Designing a minibinder against a retropepsin-like protein

The site on this retropepsin-like domain-containing protein, from an Anaerolineales bacterium, posed a mixed chemical problem. A binder had to satisfy the backbone of an exposed strand edge, cover the hydrophobic side chains beside it, and accommodate a rim of polar and charged groups. Every structure and binding effect described here was computed rather than measured.

Target sequence: MLTYTHDYDTAYNPAMPIVDIALRRSANQPAIQLQAIVDTGSDATMIPITYLRQIKARKGHRQILSGTAGGRYEVDLYSVSVQIGSYRPIYVDAAGTTRGNEVIIGRDVLNQFVITLNAPAHVVEVVE

Starting minibinder, 64 residues: SRETLTYVGPPEDPNRALRLSERAIDRARREGRTVTVTLEQIEIPDDDRDGGVLYIWQVTAVIN

In the starting model, binder T6 and V8 paired with the backbone of target Q33. The binder's helix lay against target D20, L34 and Q35, its second and third strands met the target helix spanning T50 to Q54, and an acidic loop faced target R53. All mutations were in the binder.

1. In silico, R16->K + D47->P lowered affinity, and the starting design remained the running best. Binder R16 had rested against target Q35, while D47 in the loop had formed a salt bridge with target R53. Proline removed that charge and restricted the backbone, but the variant had no reliable pose, and neither mutation could be blamed alone.

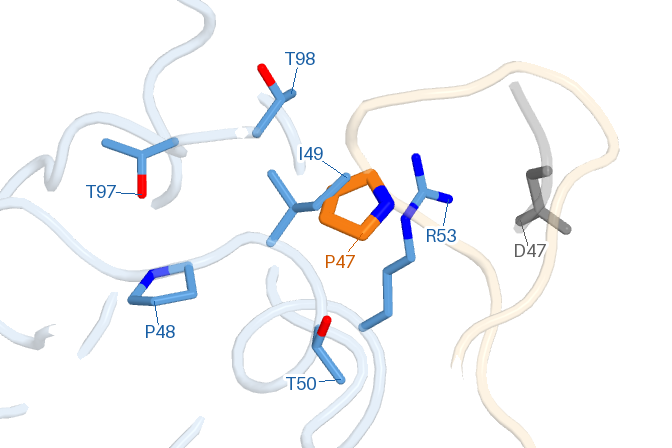
D47->P overlaid on the earlier pose near target I49, T50 and R53, with the old side chain gray, the new one orange and target residues blue. The close-ups each come from a single predicted structure, whose polar contacts are dashed; the text counts only contacts that most of the models share.

2. The binder was modified through I56->L, and its predicted affinity held about steady. From the third strand, either isomer lay against target T50, Y51 and Q54, suggesting tolerance for a shifted branch point. Binder R23 gained a hydrogen bond to the backbone of target T5, but the mutation was not kept.

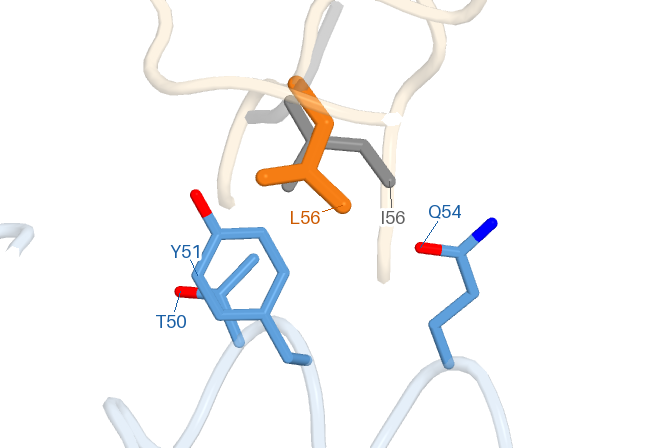
I56->L beside target T50, Y51 and Q54.

3. In terms of predicted binding, Q58->L made the binder inferior to the running best. This third-strand glutamine had hydrogen-bonded to target Q54. Leucine offered similar bulk with no donor or acceptor, which may explain why the variant could not be placed with confidence.

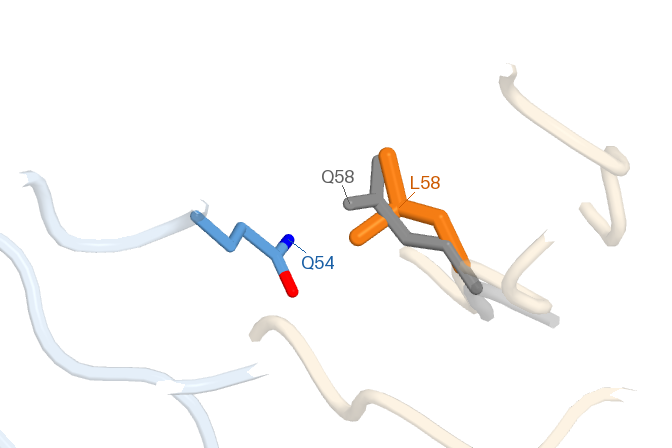
Q58->L overlaid on the earlier pose beside target Q54.

4. After I44->G, the computed affinity was lower. Binder I44, on the second strand, had leaned on target R53 and Q54. No dependable pose emerged, but glycine presumably gave up that packing and may also have loosened the strand.

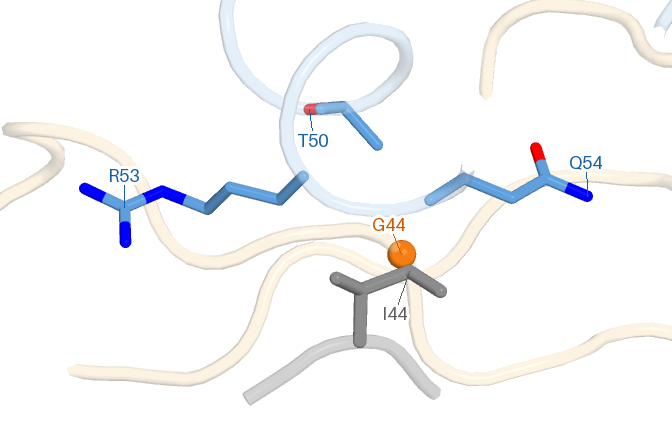
I44->G overlaid on the earlier pose near target T50, R53 and Q54.

5. In silico, Y7->E + Y55->F weakened binding. Binder Y7, on the first strand, had covered target Q33, whereas Y55, on the third, had only grazed target T50. Trading the ring at position 7 for a carboxylate seemed the likelier cost, although the mutations came together and the new pose was uncertain.

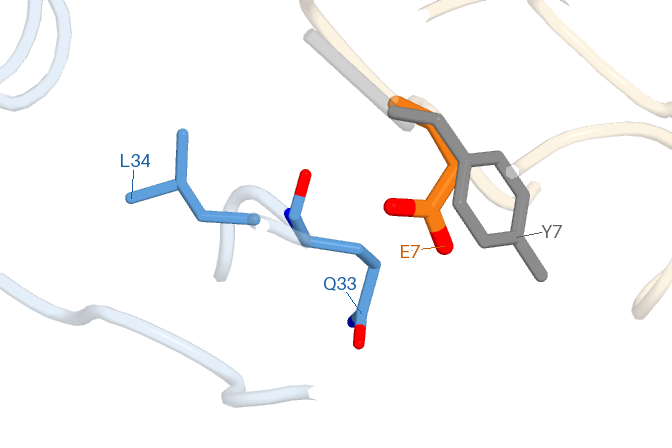
Y7->E overlaid on the earlier pose near target Q33 and L34.

6. The loop was altered through D47->N + D48->Q, and predicted affinity fell. Both binder aspartates had formed salt bridges with target R53. Neutral amides could still hydrogen-bond but could not balance an arginine's charge, a plausible reason why no convincing complex emerged.

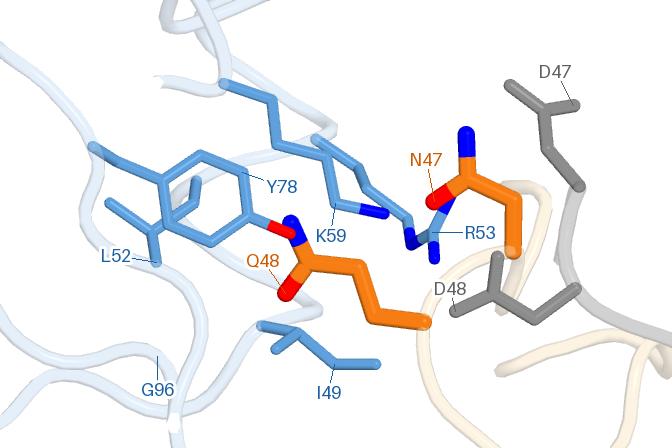
D47->N + D48->Q overlaid on the earlier pose near target I49, R53 and K59.

7. For binding the target, T6->V + I56->H was predicted to be inferior to the running best. Binder T6 had bonded to target Q33 through its backbone, which valine could in principle preserve. Histidine put a polar ring where I56 had met target T50, Y51 and Q54. That made it the stronger suspect, though the pose was unreliable and neither mutation was isolated.

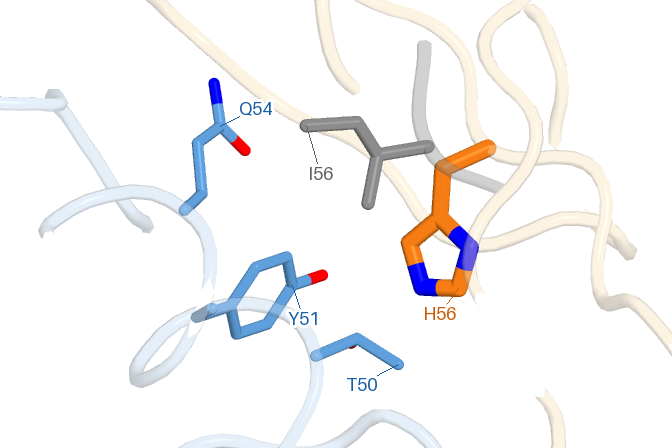
I56->H beside target T50, Y51 and Q54.

8. After L54->M, the modelled affinity was lower. Binder L54, on the third strand, had sat against target I49 and T50. The longer, more flexible methionine may have been harder to accommodate there, but no trustworthy pose was available to show it.

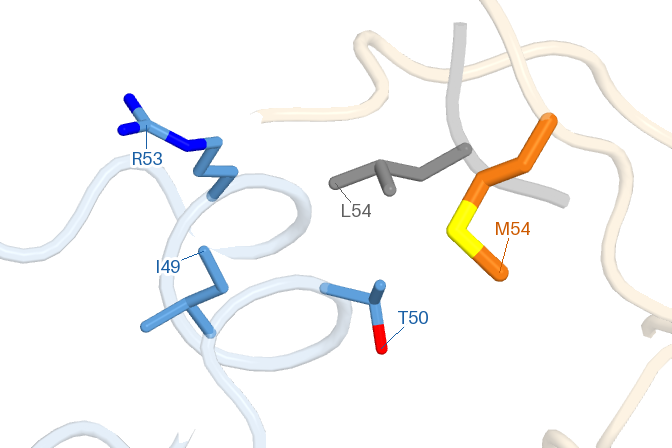
L54->M near target I49, T50 and R53.

9. In silico, Y7->Q + I44->E reduced affinity. The binder lost both the ring over target Q33 and the branched hydrocarbon against target R53 and Q54, and its placement became uncertain. Glutamate might have paired with that arginine, but any such attraction apparently failed to cover the combined cost.

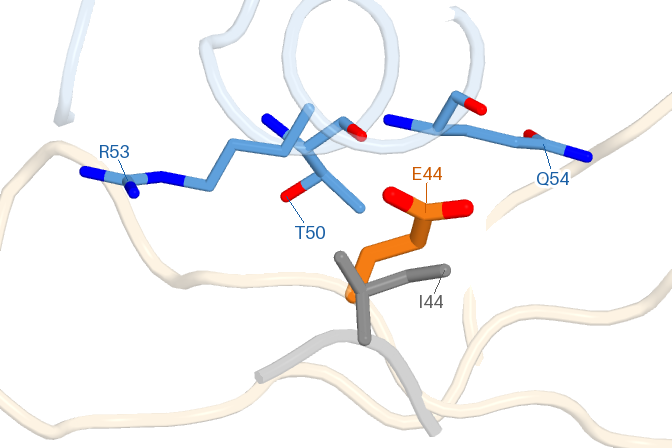
I44->E overlaid on the earlier pose near target T50, R53 and Q54.

10. The binder was changed through G9->A + I56->A, and its expected affinity dropped. Binder G9, on the first strand, had just brushed target Y51, while I56 had covered target T50, Y51 and Q54. Crowding at position 9 or a gap at 56 could have been responsible, and the poorly defined complex settled neither possibility.

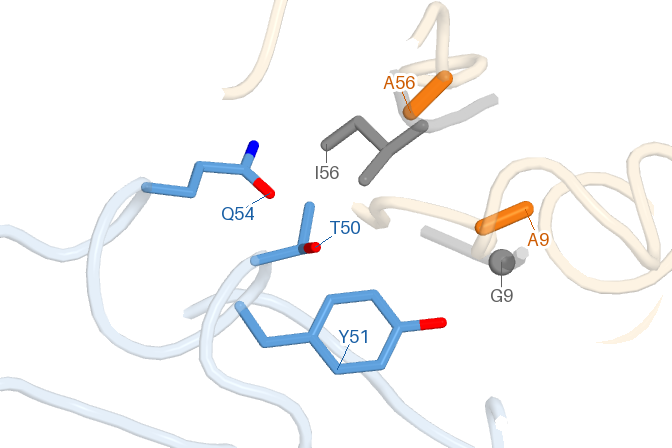
G9->A + I56->A overlaid on the earlier pose near target T50, Y51 and Q54.

11. In terms of modelled binding, V8->I + R16->N fell short of the running best, still the starting design. Binder V8 had nestled among target I32, L34 and Y51 while its backbone paired with Q33. An extra carbon might have strained that pairing, and asparagine might not have reached target Q35 as R16 had. With no secure pose, both remained conjecture.

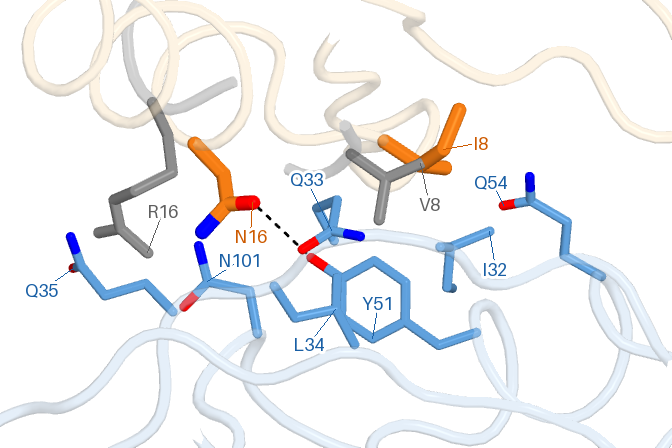
V8->I + R16->N near target I32, Q33, L34, Q35 and Y51.

12. After Y7->F, the predicted affinity was higher, and this variant became the running best. Phenylalanine lay on target Q33 just as tyrosine had, so the contacts did not explain the gain. Possibly the hydroxyl had carried a desolvation cost without earning a hydrogen bond to the target.

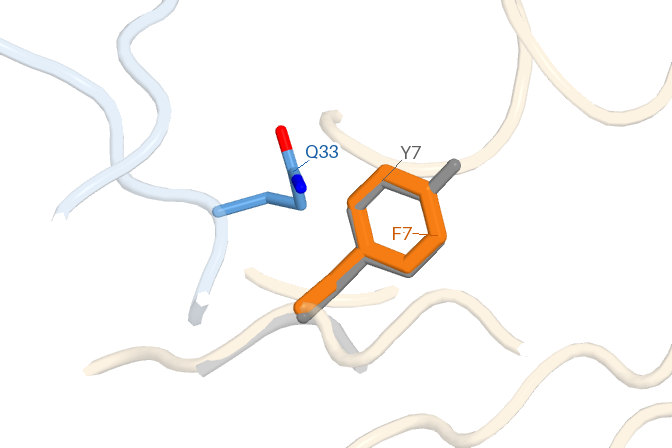
Y7->F beside target Q33.

13. In silico, F7->W lowered affinity sharply, and phenylalanine stayed. The binder's phenyl ring had fitted against target Q33, whereas the indole variant found no reliable placement. The larger ring may have disturbed the backbone pairing on either side of it.

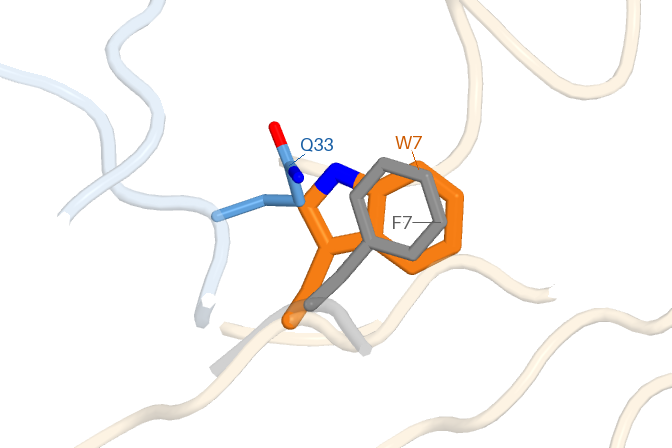
F7->W beside target Q33.

14. The binder was modified through L54->G, and its computed affinity rose, so the mutation was kept. Leucine had contacted target I49 and T50, while glycine scarcely reached T50. Elsewhere, binder I44 settled onto target T50, binder R23 hydrogen-bonded to target H6, and binder D50 took over from D47 in bridging to target R53. Binder I56 lost target Q54. Removing bulk seemingly let the interface reseat, consistent with methionine's poor showing here.

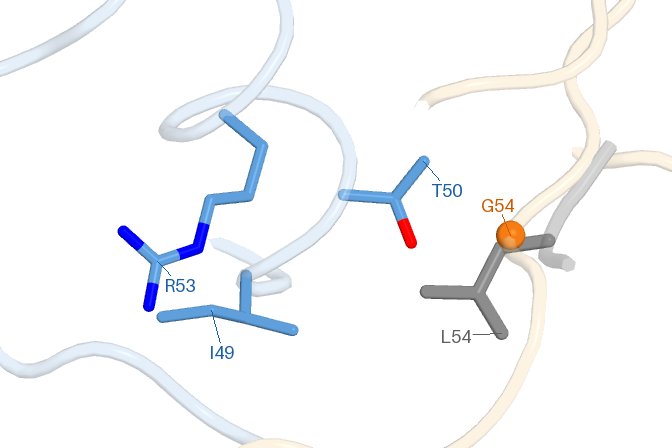
L54->G near target I49, T50 and R53.

15. In terms of predicted binding, L20->T + I56->L made the binder superior to the running best, and both were carried forward. On the binder's helix, L20 had touched target D20, Q33, L34 and Q35, and the smaller, more polar threonine retained only L34 and Q35. Binder L56 reached target Q54 as well as T50 and Y51, while binder R23 lost its hydrogen bond to target H6. The neutral result for I56->L in step 2 pointed toward threonine, but the background had since changed.

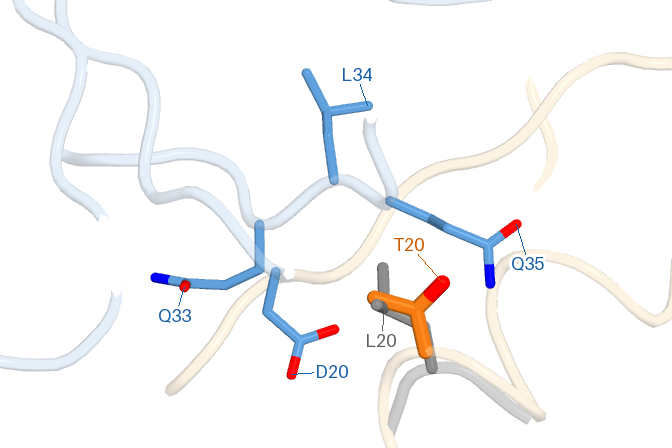
L20->T near target D20, Q33, L34 and Q35.

16. After I25->V + Y55->R, the computed affinity was higher, giving a new running best. Position 25, on the binder's helix, had no lasting target contact before or after, and arginine lost the faint touch of Y55 on target T50. The contacts therefore offered no explanation, though an effect on the binder's own fold or charge was possible.

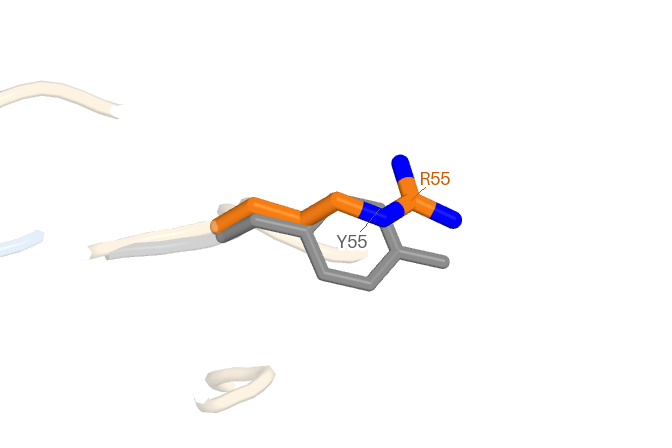
Y55->R, with no target residue close enough to be drawn.

17. In silico, F7->W on this newer background lowered affinity and was dropped. Tryptophan did rest on target Q33, but binder V8 lost its backbone hydrogen bond to that residue. Binder E12 and R16 also lost packing against target N101 and Q35, respectively, although binder T20 gained some against Q35. The indole appeared to fit at the expense of strand pairing.

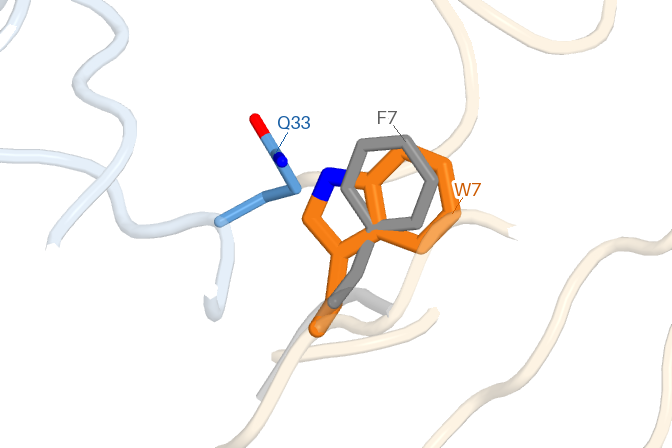
F7->W next to target Q33.

18. The loop was changed through R49->N + D50->P, and predicted affinity rose, so both were retained. Neither position held a persistent target contact before or after, the bridge from binder D50 to target R53 having already faded. Proline and a turn-friendly asparagine may have steadied the acidic loop, but the contacts themselves gave no reason.

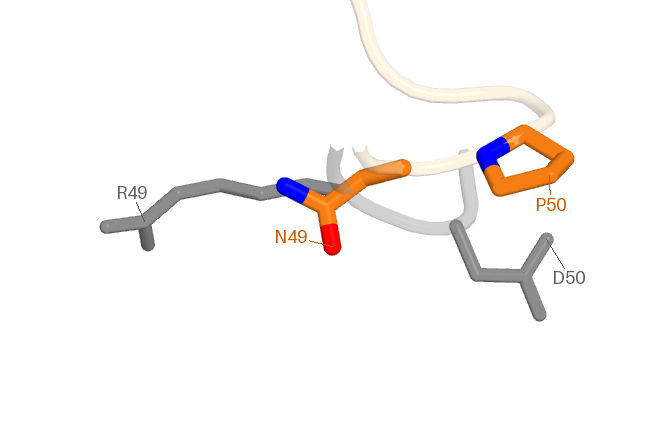
R49->N + D50->P, with no target residue close enough to be drawn.

19. In terms of modelled binding, L56->M left the binder inferior to the running best, and leucine stayed. By then binder L56 touched only target T50 and Y51, and methionine extended to Q54 as well. Its wider reach did not pay, perhaps because a flexible, unbranched chain cost more to hold in place.

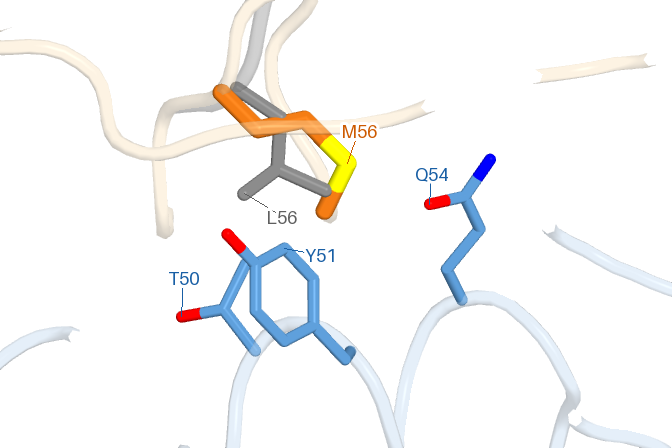
L56->M beside target T50, Y51 and Q54.

The best design overall came from step 18 and carried Y7->F + L20->T + I25->V + R49->N + D50->P + L54->G + Y55->R + I56->L. It was predicted to bind far better than the start, with a confidently modelled interface.

Final sequence: SRETLTFVGPPEDPNRALRTSERAVDRARREGRTVTVTLEQIEIPDDDNPGGVGRLWQVTAVIN

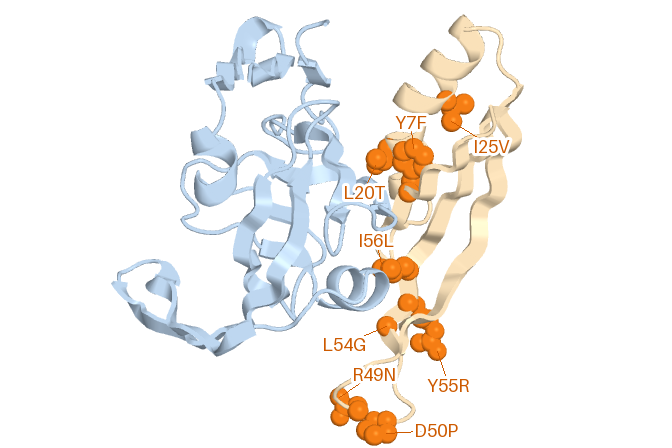
The final complex, with the target pale blue, the binder pale orange and side chains that differ from the start as orange spheres.

The predictions favored a binder whose T6 and V8 paired with the backbone of target Q33, with the valine tucked against target I32, L34 and Y51. Between them, phenylalanine suited position 7 best. Against the target helix, they favored branched hydrophobic residues (isoleucine at binder position 44, leucine or isoleucine at 56), a hydrogen-bonding glutamine at 58 and glycine at 54. Target R53 was best met by carboxylates, finally those of binder D46 and D48. Around this core, binder R16 and T20 rested on target Q35 and L34, respectively. Binder R23 engaged target T5, H6 and D20, and binder P10 and E12 met target N101, although positions 10, 12 and 23 were never varied.

The predictions argued against tryptophan at binder position 7, glycine at 44, methionine at 54 or 56, leucine at 58, and neutralizing 47 and 48 together. Glutamate or glutamine at 7, glutamate at 44, and histidine or alanine at 56 also fared poorly, though only in paired mutations. Overall, the models preferred an undisturbed strand pairing, compact packing beside it and polar partners around the rim.